# Fitting a nanobody to a DUF2188 protein

The surface this nanobody covers is one face of a helix and a neighbouring strand on a DUF2188 domain-containing protein from Methylobacterium. It mixes nonpolar patches with charged side chains.

Target sequence: MEASDLKDHPPFRVITFRDGQEVISEDVETEVAARTRFASAIDLCQSRDAAHSHRVELHSGGETIETWPQSGA

Starting nanobody: QVQLVESGGGLVQAGGSLRLSCAASGFTVSTYNMAWFRRAPGKEREFVAAIIRGSGYTFYTDSVKGRFTISRDHAKNTVSLQMNSLRPEDTAVYYCATLRPSSDNSYWGQGTRVTVSA

Co-folded model of the target and the binder:
């Protein structure tokens, strides 16, 4: 498999922080599942109006590839 | 019964634009987090963009940031993907899907083909 064909790759993790402390961490096997969990975590935080205290990260291959909130609020 | 039907694919030259549409039936588009995925021939399906059900918050894979925009239209019950500055590597079948907590509960459309010629 060429490197150009494998943009985001396992292992995937979805991590939720509250006030800078990791409170939930989930290992996920596939990108579809990882994106699903990432979206669900954001939805939950937003439904509780918790963006001021919570941050969610999506990791692929040990790299953070997405963070919510994006502006660092 | 839930159904997702994509449309708007086609052949376009590099640098061009296309707008894909995903018509939902059996539910309203704000019920689930919604996403676009794509699959190039011989490759694994990859994430493109998502929109969060309540807030409308959006996020994108890095290769399309600044070029693609996901949106939804509650009146038409659709989710759209505006694709600008298209590149040959964007060539793929594009799928609309729900992002539900259980992988067994996700719904997928049949896909629409986008071909970007050099």
């Amino acid at each position: 498999m060429e490197a150009s064909d494998l943009k985001d790759h396992p292992p995937f993790r979805v991590i939720t922080f509250r006030d800078g402390q990791e409170v939930i961490s989930e290992d996920v096997e596939t990108e579809v599942a990882a994106r699903t969990r990432f979206a669900s975590a954001i939805d939950l935080c937003q439904s509780r109006d918790a963006a001021h205290s919570h941050r969610v990260e999506l990791h692929s291959g040990g790299e953070t590839i997405e963070t919510w909130p994006q502006s660092g609020a | 019964q839930v159904q997702l039907v994509e449309s708007g694919g086609g052949l376009v030259q590099a640098g061009g634009s296309l707008r894909l549409s995903c018509a939902a039936s059996g539910f309203t588009v704000s019920t689930y987090n919604m996403a676009w995925f794509r699959r190039a021939p011989g490759k694994e399906r990859e994430f493109v963009a998502a929109i969060i059900r309540g807030s409308g918050y959006t996020f994108y894979t890095d290769s399309v940031k600044g070029r693609f925009t996901i949106s939804r239209d509650h009146a038409k019950n659709t989710v759209s993907l505006q694709m600008n500055s298209l590149r040959p590597e964007d060539t793929a079948v594009y799928y609309c899907a729900t992002l539900r907590p259980s992988s067994d509960n996700s719904y997928w459309g049949q896909g629409t083909r986008v071909t970007v010629s050099a």

All structures and outcomes here are computed predictions, untested by experiment. Residues are numbered sequentially along each chain, not by an antibody scheme.

At the start, the binder's CDR2 loop sets Ile52, Tyr57 and Phe59 around target Ile42, while its Arg53 pairs with target Asp43. Asn33 of CDR1 meets target Ala39, Leu99 of CDR3 meets target Thr36, and aromatic framework residues cover target Glu31, Val32 and Arg35.

## Design 1

Problem: Is the I52N and L99K version a better binder than the starting nanobody?

Solution: No, it is predicted to be far poorer. The binder cannot be placed reliably, so its new contacts are unknown. Binder Ile52 and Leu99 both lie against the target helix, where polar replacements are probably costly to bury.

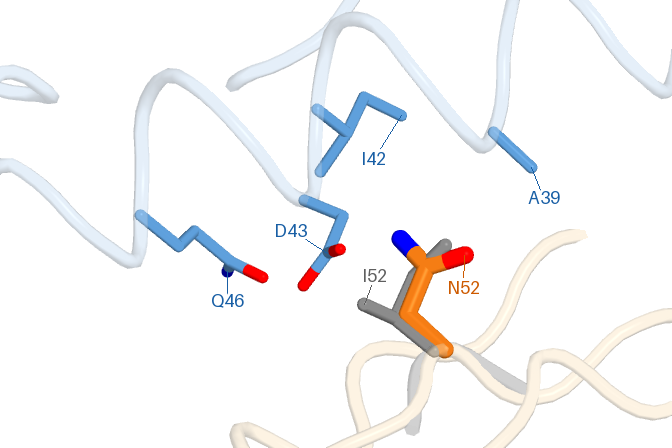
I52N overlaid on the earlier pose near target Ala39, Ile42 and Asp43, with the old side chain gray, the new one orange and target residues blue. Dashes in these pictures mark polar contacts in a single prediction; the text follows the consensus of the predictions, so the two can differ.

## Design 2

Problem: If we introduce Y57I, should we expect the binder to improve?

Solution: Yes, improvement is expected, and we keep the mutation. Binder Tyr57 rests on target Ile42 and Trp68, whereas isoleucine leans on target Gln46. Binder Phe59 now reaches target Trp68 and Gln70, and binder Thr58 gains a backbone hydrogen bond to the latter. Removing the bulky ring may let these neighbours settle closer.

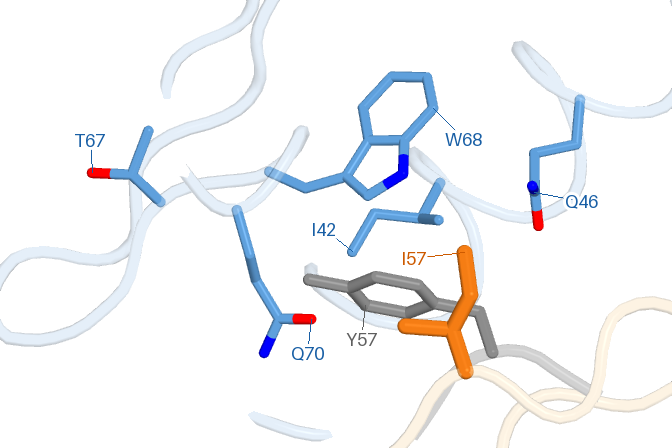
Y57I near target Ile42, Gln46, Trp68 and Gln70.

## Design 3

Problem: Is S55T with I57Y worth synthesizing if we want tighter binding?

Solution: No, it is predicted to bind worse than the best design so far. Binder Thr55 hydrogen-bonds to target Gln46, and the restored tyrosine contacts target Ile42, Trp68 and Gln70. Binder Phe59 loses those last two partners, suggesting that the rings compete for one surface.

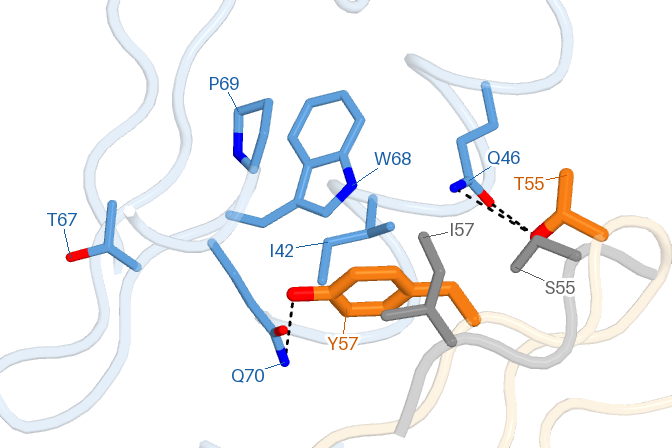
I57Y and S55T near target Ile42, Gln46, Trp68 and Gln70.

## Design 4

Problem: Is binding preserved, improved or reduced following I57S and F59V?

Solution: Predicted binding is greatly reduced, and no dependable pose emerges. Binder Ile57 normally meets target Gln46, while binder Phe59 spans target Phe38, Ile42, Glu66, Trp68 and Gln70. Shrinking both side chains probably leaves this broad patch poorly covered.

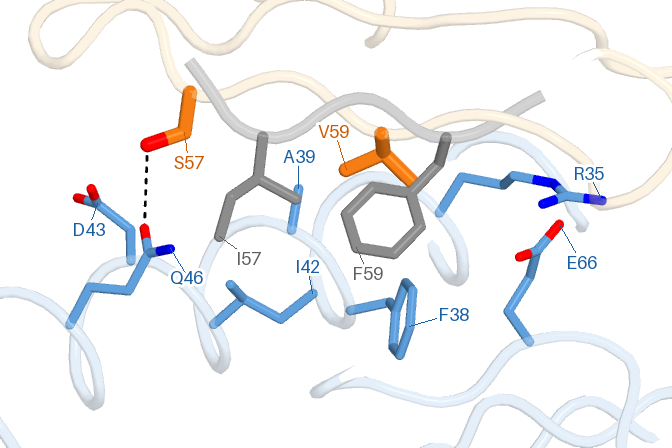
F59V and I57S near target Phe38, Ile42, Gln46 and Glu66.

## Design 5

Problem: Should we prioritize S55T alone when choosing which binders to make?

Solution: There is no particular reason to, as predicted binding is about the same. In CDR2, Ser55 only grazes target Gln46, whereas threonine rests against it and forms a hydrogen bond. Binder Lys65 loses its salt bridge to target Glu66, perhaps offsetting the gain. We retain serine, and the result points to tyrosine as the liability in Design 3.

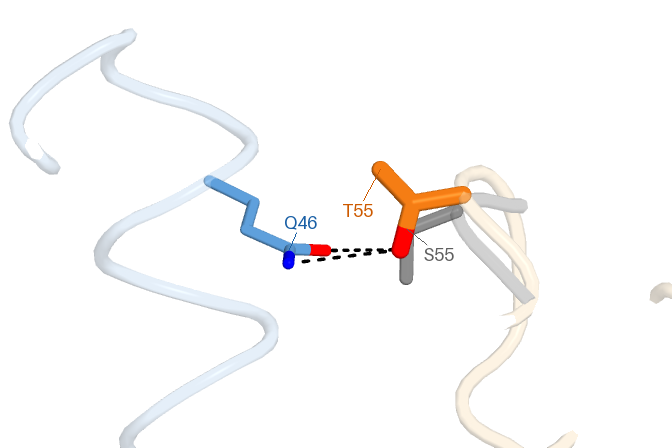
S55T beside target Gln46.

## Design 6

Problem: Does the L99H and P101G version bind better than the best design so far?

Solution: No, it is modelled as far poorer. In CDR3, position 99 trades target Thr36 for Ala33, and position 101 stays peripheral. The pose shifts, pulling binder Asn33 off target Ala39 and binder Phe47 off target Glu31. Losing both a nonpolar side chain and a rigid proline may unsettle the loop.

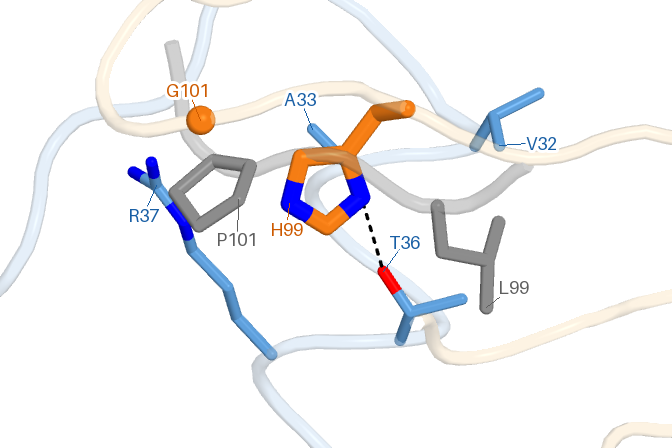
L99H and P101G near target Ala33, Thr36 and Arg37, with the old binder overlaid on the new pose.

## Design 7

Problem: With G54R and R100G, should we expect improvement?

Solution: Yes, predicted binding improves, and both mutations carry forward. Binder Arg54 brushes target Asp43, where glycine has no steady contact, and binder position 100 still skims target Thr36. Binder Leu99 and Ser103 gain contacts with target Arg35 and Arg37, respectively. Moving positive charge away from these arginines and toward the aspartate plausibly helps, though neither mutation is tested alone.

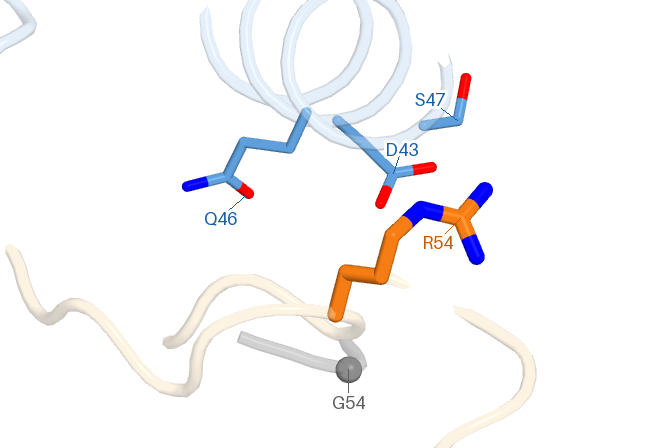
G54R near target Asp43, Gln46 and Ser47.

## Design 8

Problem: If tighter binding is the goal, is I52N worth making on its own?

Solution: No, expect far weaker binding. Binder Ile52 lies against target Ala39 and Asp43. Asparagine keeps the alanine contact and hydrogen-bonds to its backbone, but leaves the aspartate, while binder Phe47 loses target Glu31. A new hydrogen bond apparently cannot repay the lost nonpolar fit.

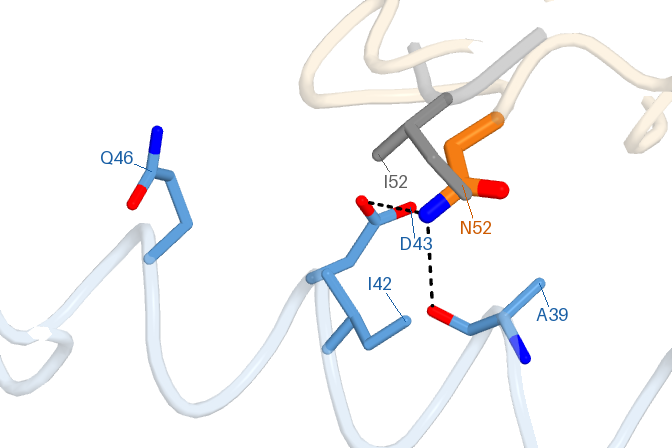
I52N near target Ala39, Ile42 and Asp43.

## Design 9

Problem: Do T58L and N105G preserve, improve or reduce binding?

Solution: Predicted binding is preserved, and neither mutation is adopted. Binder position 58 holds target Gln70 through a backbone hydrogen bond, which leucine also makes. Position 105 in CDR3 has no steady contact either way, so the interface changes little.

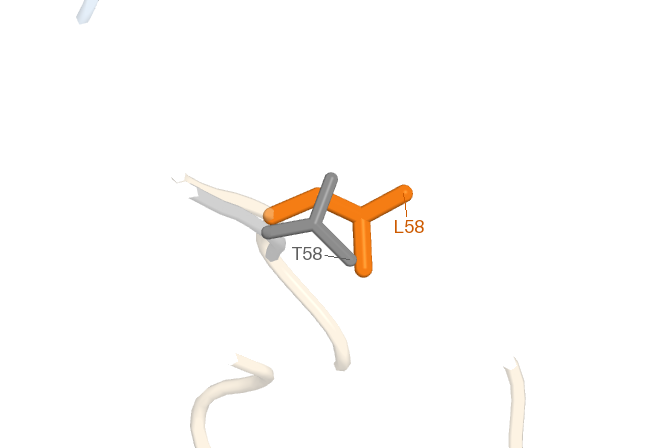
T58L, with no target residue close enough to draw.

## Design 10

Problem: Should N33K with S103Q be a priority?

Solution: No, predicted binding falls sharply, and the binder finds no convincing placement. Its Asn33 normally sits on target Ala39, and its Ser103 on target Arg37. Longer side chains may crowd the helix, but we cannot separate their effects.

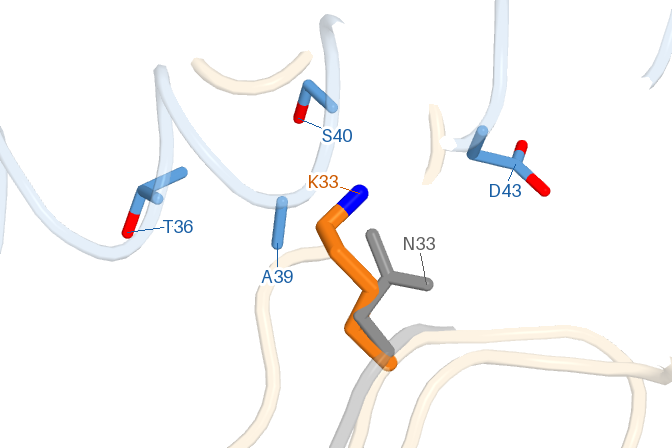
N33K overlaid on the earlier pose near target Thr36, Ala39, Ser40 and Asp43.

## Design 11

Problem: Is the N33R and S102N version better than the best design so far?

Solution: No, it is a far poorer binder in the prediction. Binder Arg33 keeps target Ala39 and adds target Ser40 and a salt bridge to target Asp43, against which binder Arg53 stops packing. Binder position 102 remains marginal beside target Thr36. The arginines may compete, although the contacts hardly explain so large a decline.

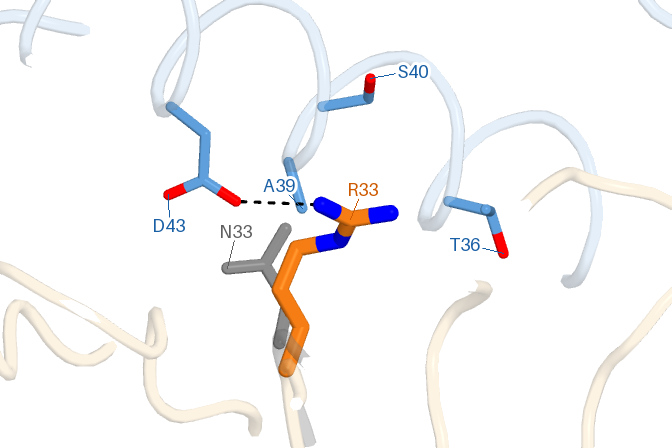
N33R near target Ala39, Ser40 and Asp43.

## Design 12

Problem: If we introduce R53A and R54Y, should the binder improve?

Solution: No, expect a steep decline, with no trustworthy pose. These mutations remove binder Arg53's salt bridge to target Asp43 along with the neighbouring positive charge, probably leaving that acidic side chain without a partner.

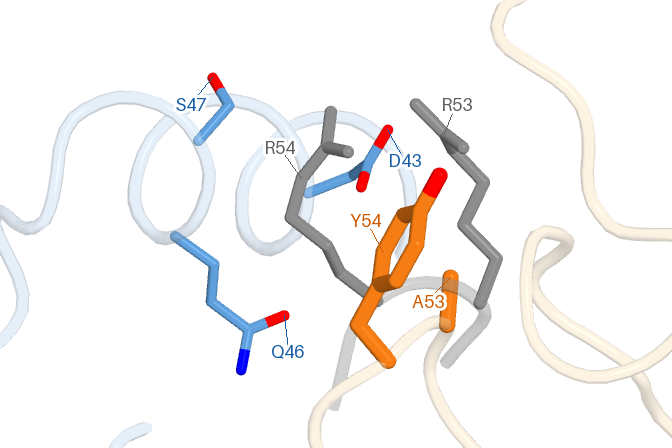
R53A and R54Y near target Asp43, Gln46 and Ser47.

## Design 13

Problem: Is N33T with R54Y worth synthesizing for tighter binding?

Solution: No, it is predicted to bind far worse. Binder position 33 still meets target Ala39, and position 54 still grazes target Asp43. Elsewhere, binder Phe47 and Ser55 lose hydrogen bonds to target Glu31 and Gln46, and binder Ser103 leaves target Arg37. The pair may disturb the seating along the whole helix.

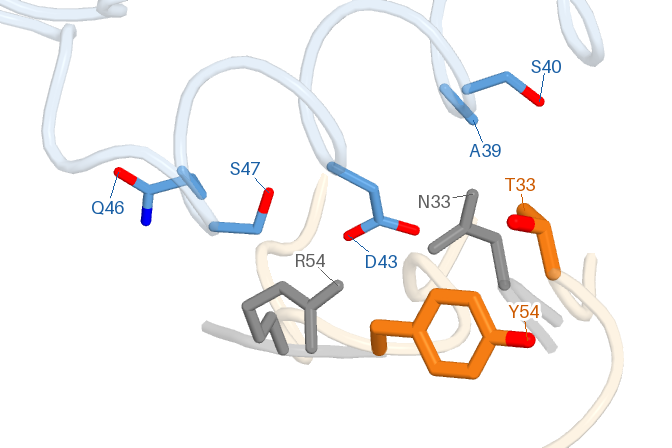
N33T and R54Y near target Ala39, Asp43 and Gln46.

## Design 14

Problem: After N105G and S106G, is binding preserved, improved or reduced?

Solution: Predicted binding is improved, and we keep both. A faint contact with target Val32 and Thr36 passes from binder position 106 to 105, and binder Ser103 gains a backbone hydrogen bond to target Arg37. Glycine allows backbone angles that other residues resist, which may help CDR3 fit the helix.

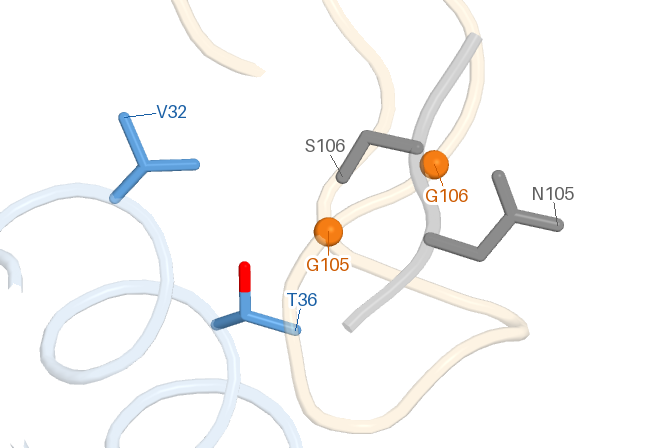
N105G and S106G near target Val32 and Thr36.

## Design 15

Problem: Should we move R54H with L99N to the front of the queue?

Solution: No, computed binding drops steeply, and the pose becomes uncertain. In the best design so far, Arg54 forms a salt bridge with target Asp43, and Leu99 covers target Arg35, Thr36 and Ala39. Histidine is mostly uncharged and asparagine is polar, so either could undermine a useful contact.

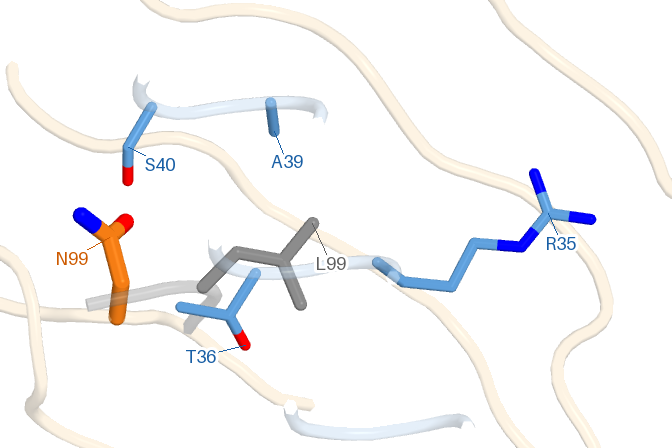
L99N overlaid on the earlier pose near target Arg35, Thr36 and Ala39.

## Design 16

Problem: Do T58G and F59K make a better binder?

Solution: No, they make a far poorer one in the prediction, with no reliable placement. Lysine puts a charge where binder Phe59 meets target Phe38, Ile42 and Trp68, a likely mismatch. Glycine may also loosen the backbone that bonds to target Gln70.

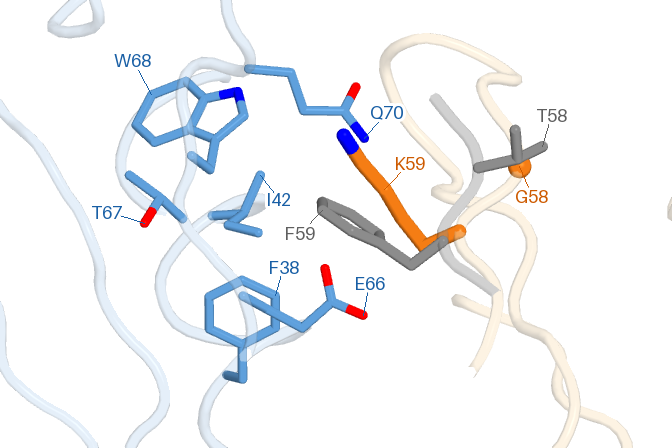
F59K and T58G overlaid on the earlier pose near target Phe38, Ile42, Trp68 and Gln70.

## Design 17

Problem: Should we expect a gain from I52T and S103Q?

Solution: No, expect a large decline. Binder Thr52 hydrogen-bonds to target Asp43 but lacks isoleucine's contact with target Ile42. Binder Gln103 hydrogen-bonds to target Arg37 without serine's packing. Although CDR2 gains backbone hydrogen bonds, binder Phe37 leaves target Val32 and binder Phe47 loses its bond to target Glu31. Again, polar contacts seem a poor exchange for close fit.

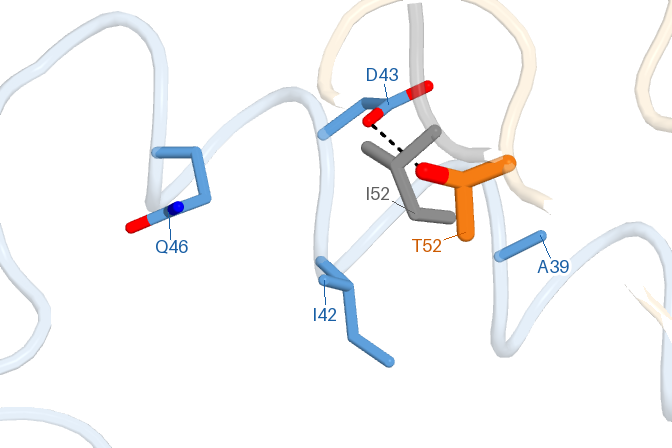
I52T near target Ala39, Ile42 and Asp43.

## Design 18

Problem: Would T58R repay synthesis if we want a tighter binder?

Solution: Probably not, since modelled binding looks unchanged, and threonine stays. Binder position 58 gives up its backbone hydrogen bond to target Gln70 for a glancing contact, suggesting that this bond is dispensable.

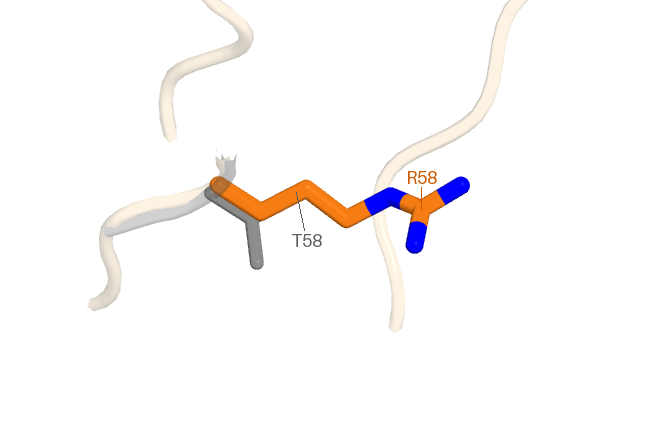
T58R, with no target residue near enough to show.

## Design 19

Problem: Does N33V deserve priority?

Solution: No, predicted binding falls a long way. Valine still touches target Ala39 but cannot make the hydrogen bond that binder Asn33 offers its backbone. Binder Arg54 also loses its salt bridge to target Asp43, and binder Phe47 its bond to target Glu31. This single mutation suggests that asparagine helps align the wider interface.

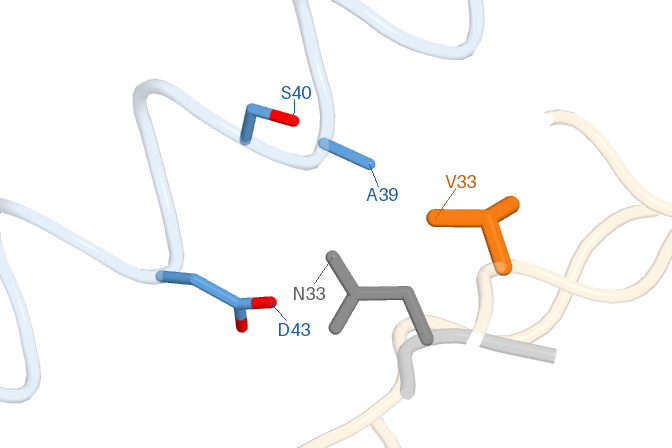
N33V near target Ala39, Ser40 and Asp43.

## What this target wants

The best overall is Design 14, which carries G54R, Y57I, R100G, N105G and S106G. It is predicted to bind far better than the starting nanobody, with a confidently modelled interface.

Final nanobody: QVQLVESGGGLVQAGGSLRLSCAASGFTVSTYNMAWFRRAPGKEREFVAAIIRRSGITFYTDSVKGRFTISRDHAKNTVSLQMNSLRPEDTAVYYCATLGPSSDGGYWGQGTRVTVSA

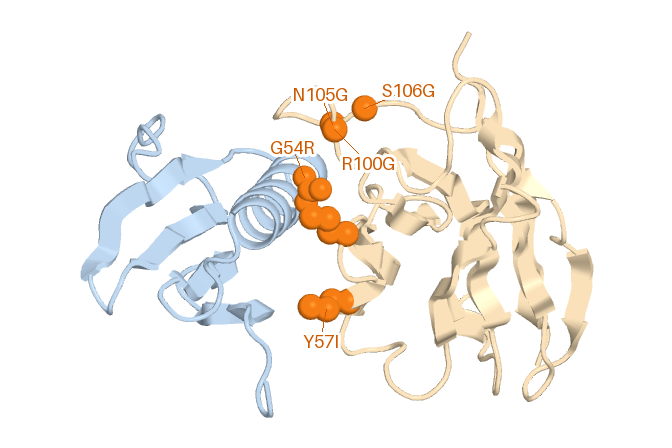
The final complex, with the target pale blue, the binder pale orange and side chains that differ from the start as orange spheres.

The predictions favor a nonpolar core on the binder: Ile52 over target Ala39 and Ile42, Phe59 between the helix and target Trp68, and Leu99 along target Arg35 and Thr36. The evidence is cleanest for Ile52, since the other two change only alongside further mutations. Framework Phe37, Phe47 and Trp108 cover the start of the helix but are never varied.

Around that core, they favor binder Asn33 bonding to the backbone of target Ala39, binder Arg53 and Arg54 facing target Asp43, and a small hydroxyl side chain at binder position 55 for target Gln46. In CDR3, Ser103 and Asp104 engage target Arg37, with glycines favored at 100, 105 and 106 in the combinations tried. Binder position 57 does better with isoleucine than tyrosine, while 58 tolerates leucine or arginine.

The predictions argue against making the core polar, replacing binder Asn33, or stripping positive charge from CDR2. An added hydrogen bond or salt bridge is no promise of better predicted binding when existing packing is lost with it.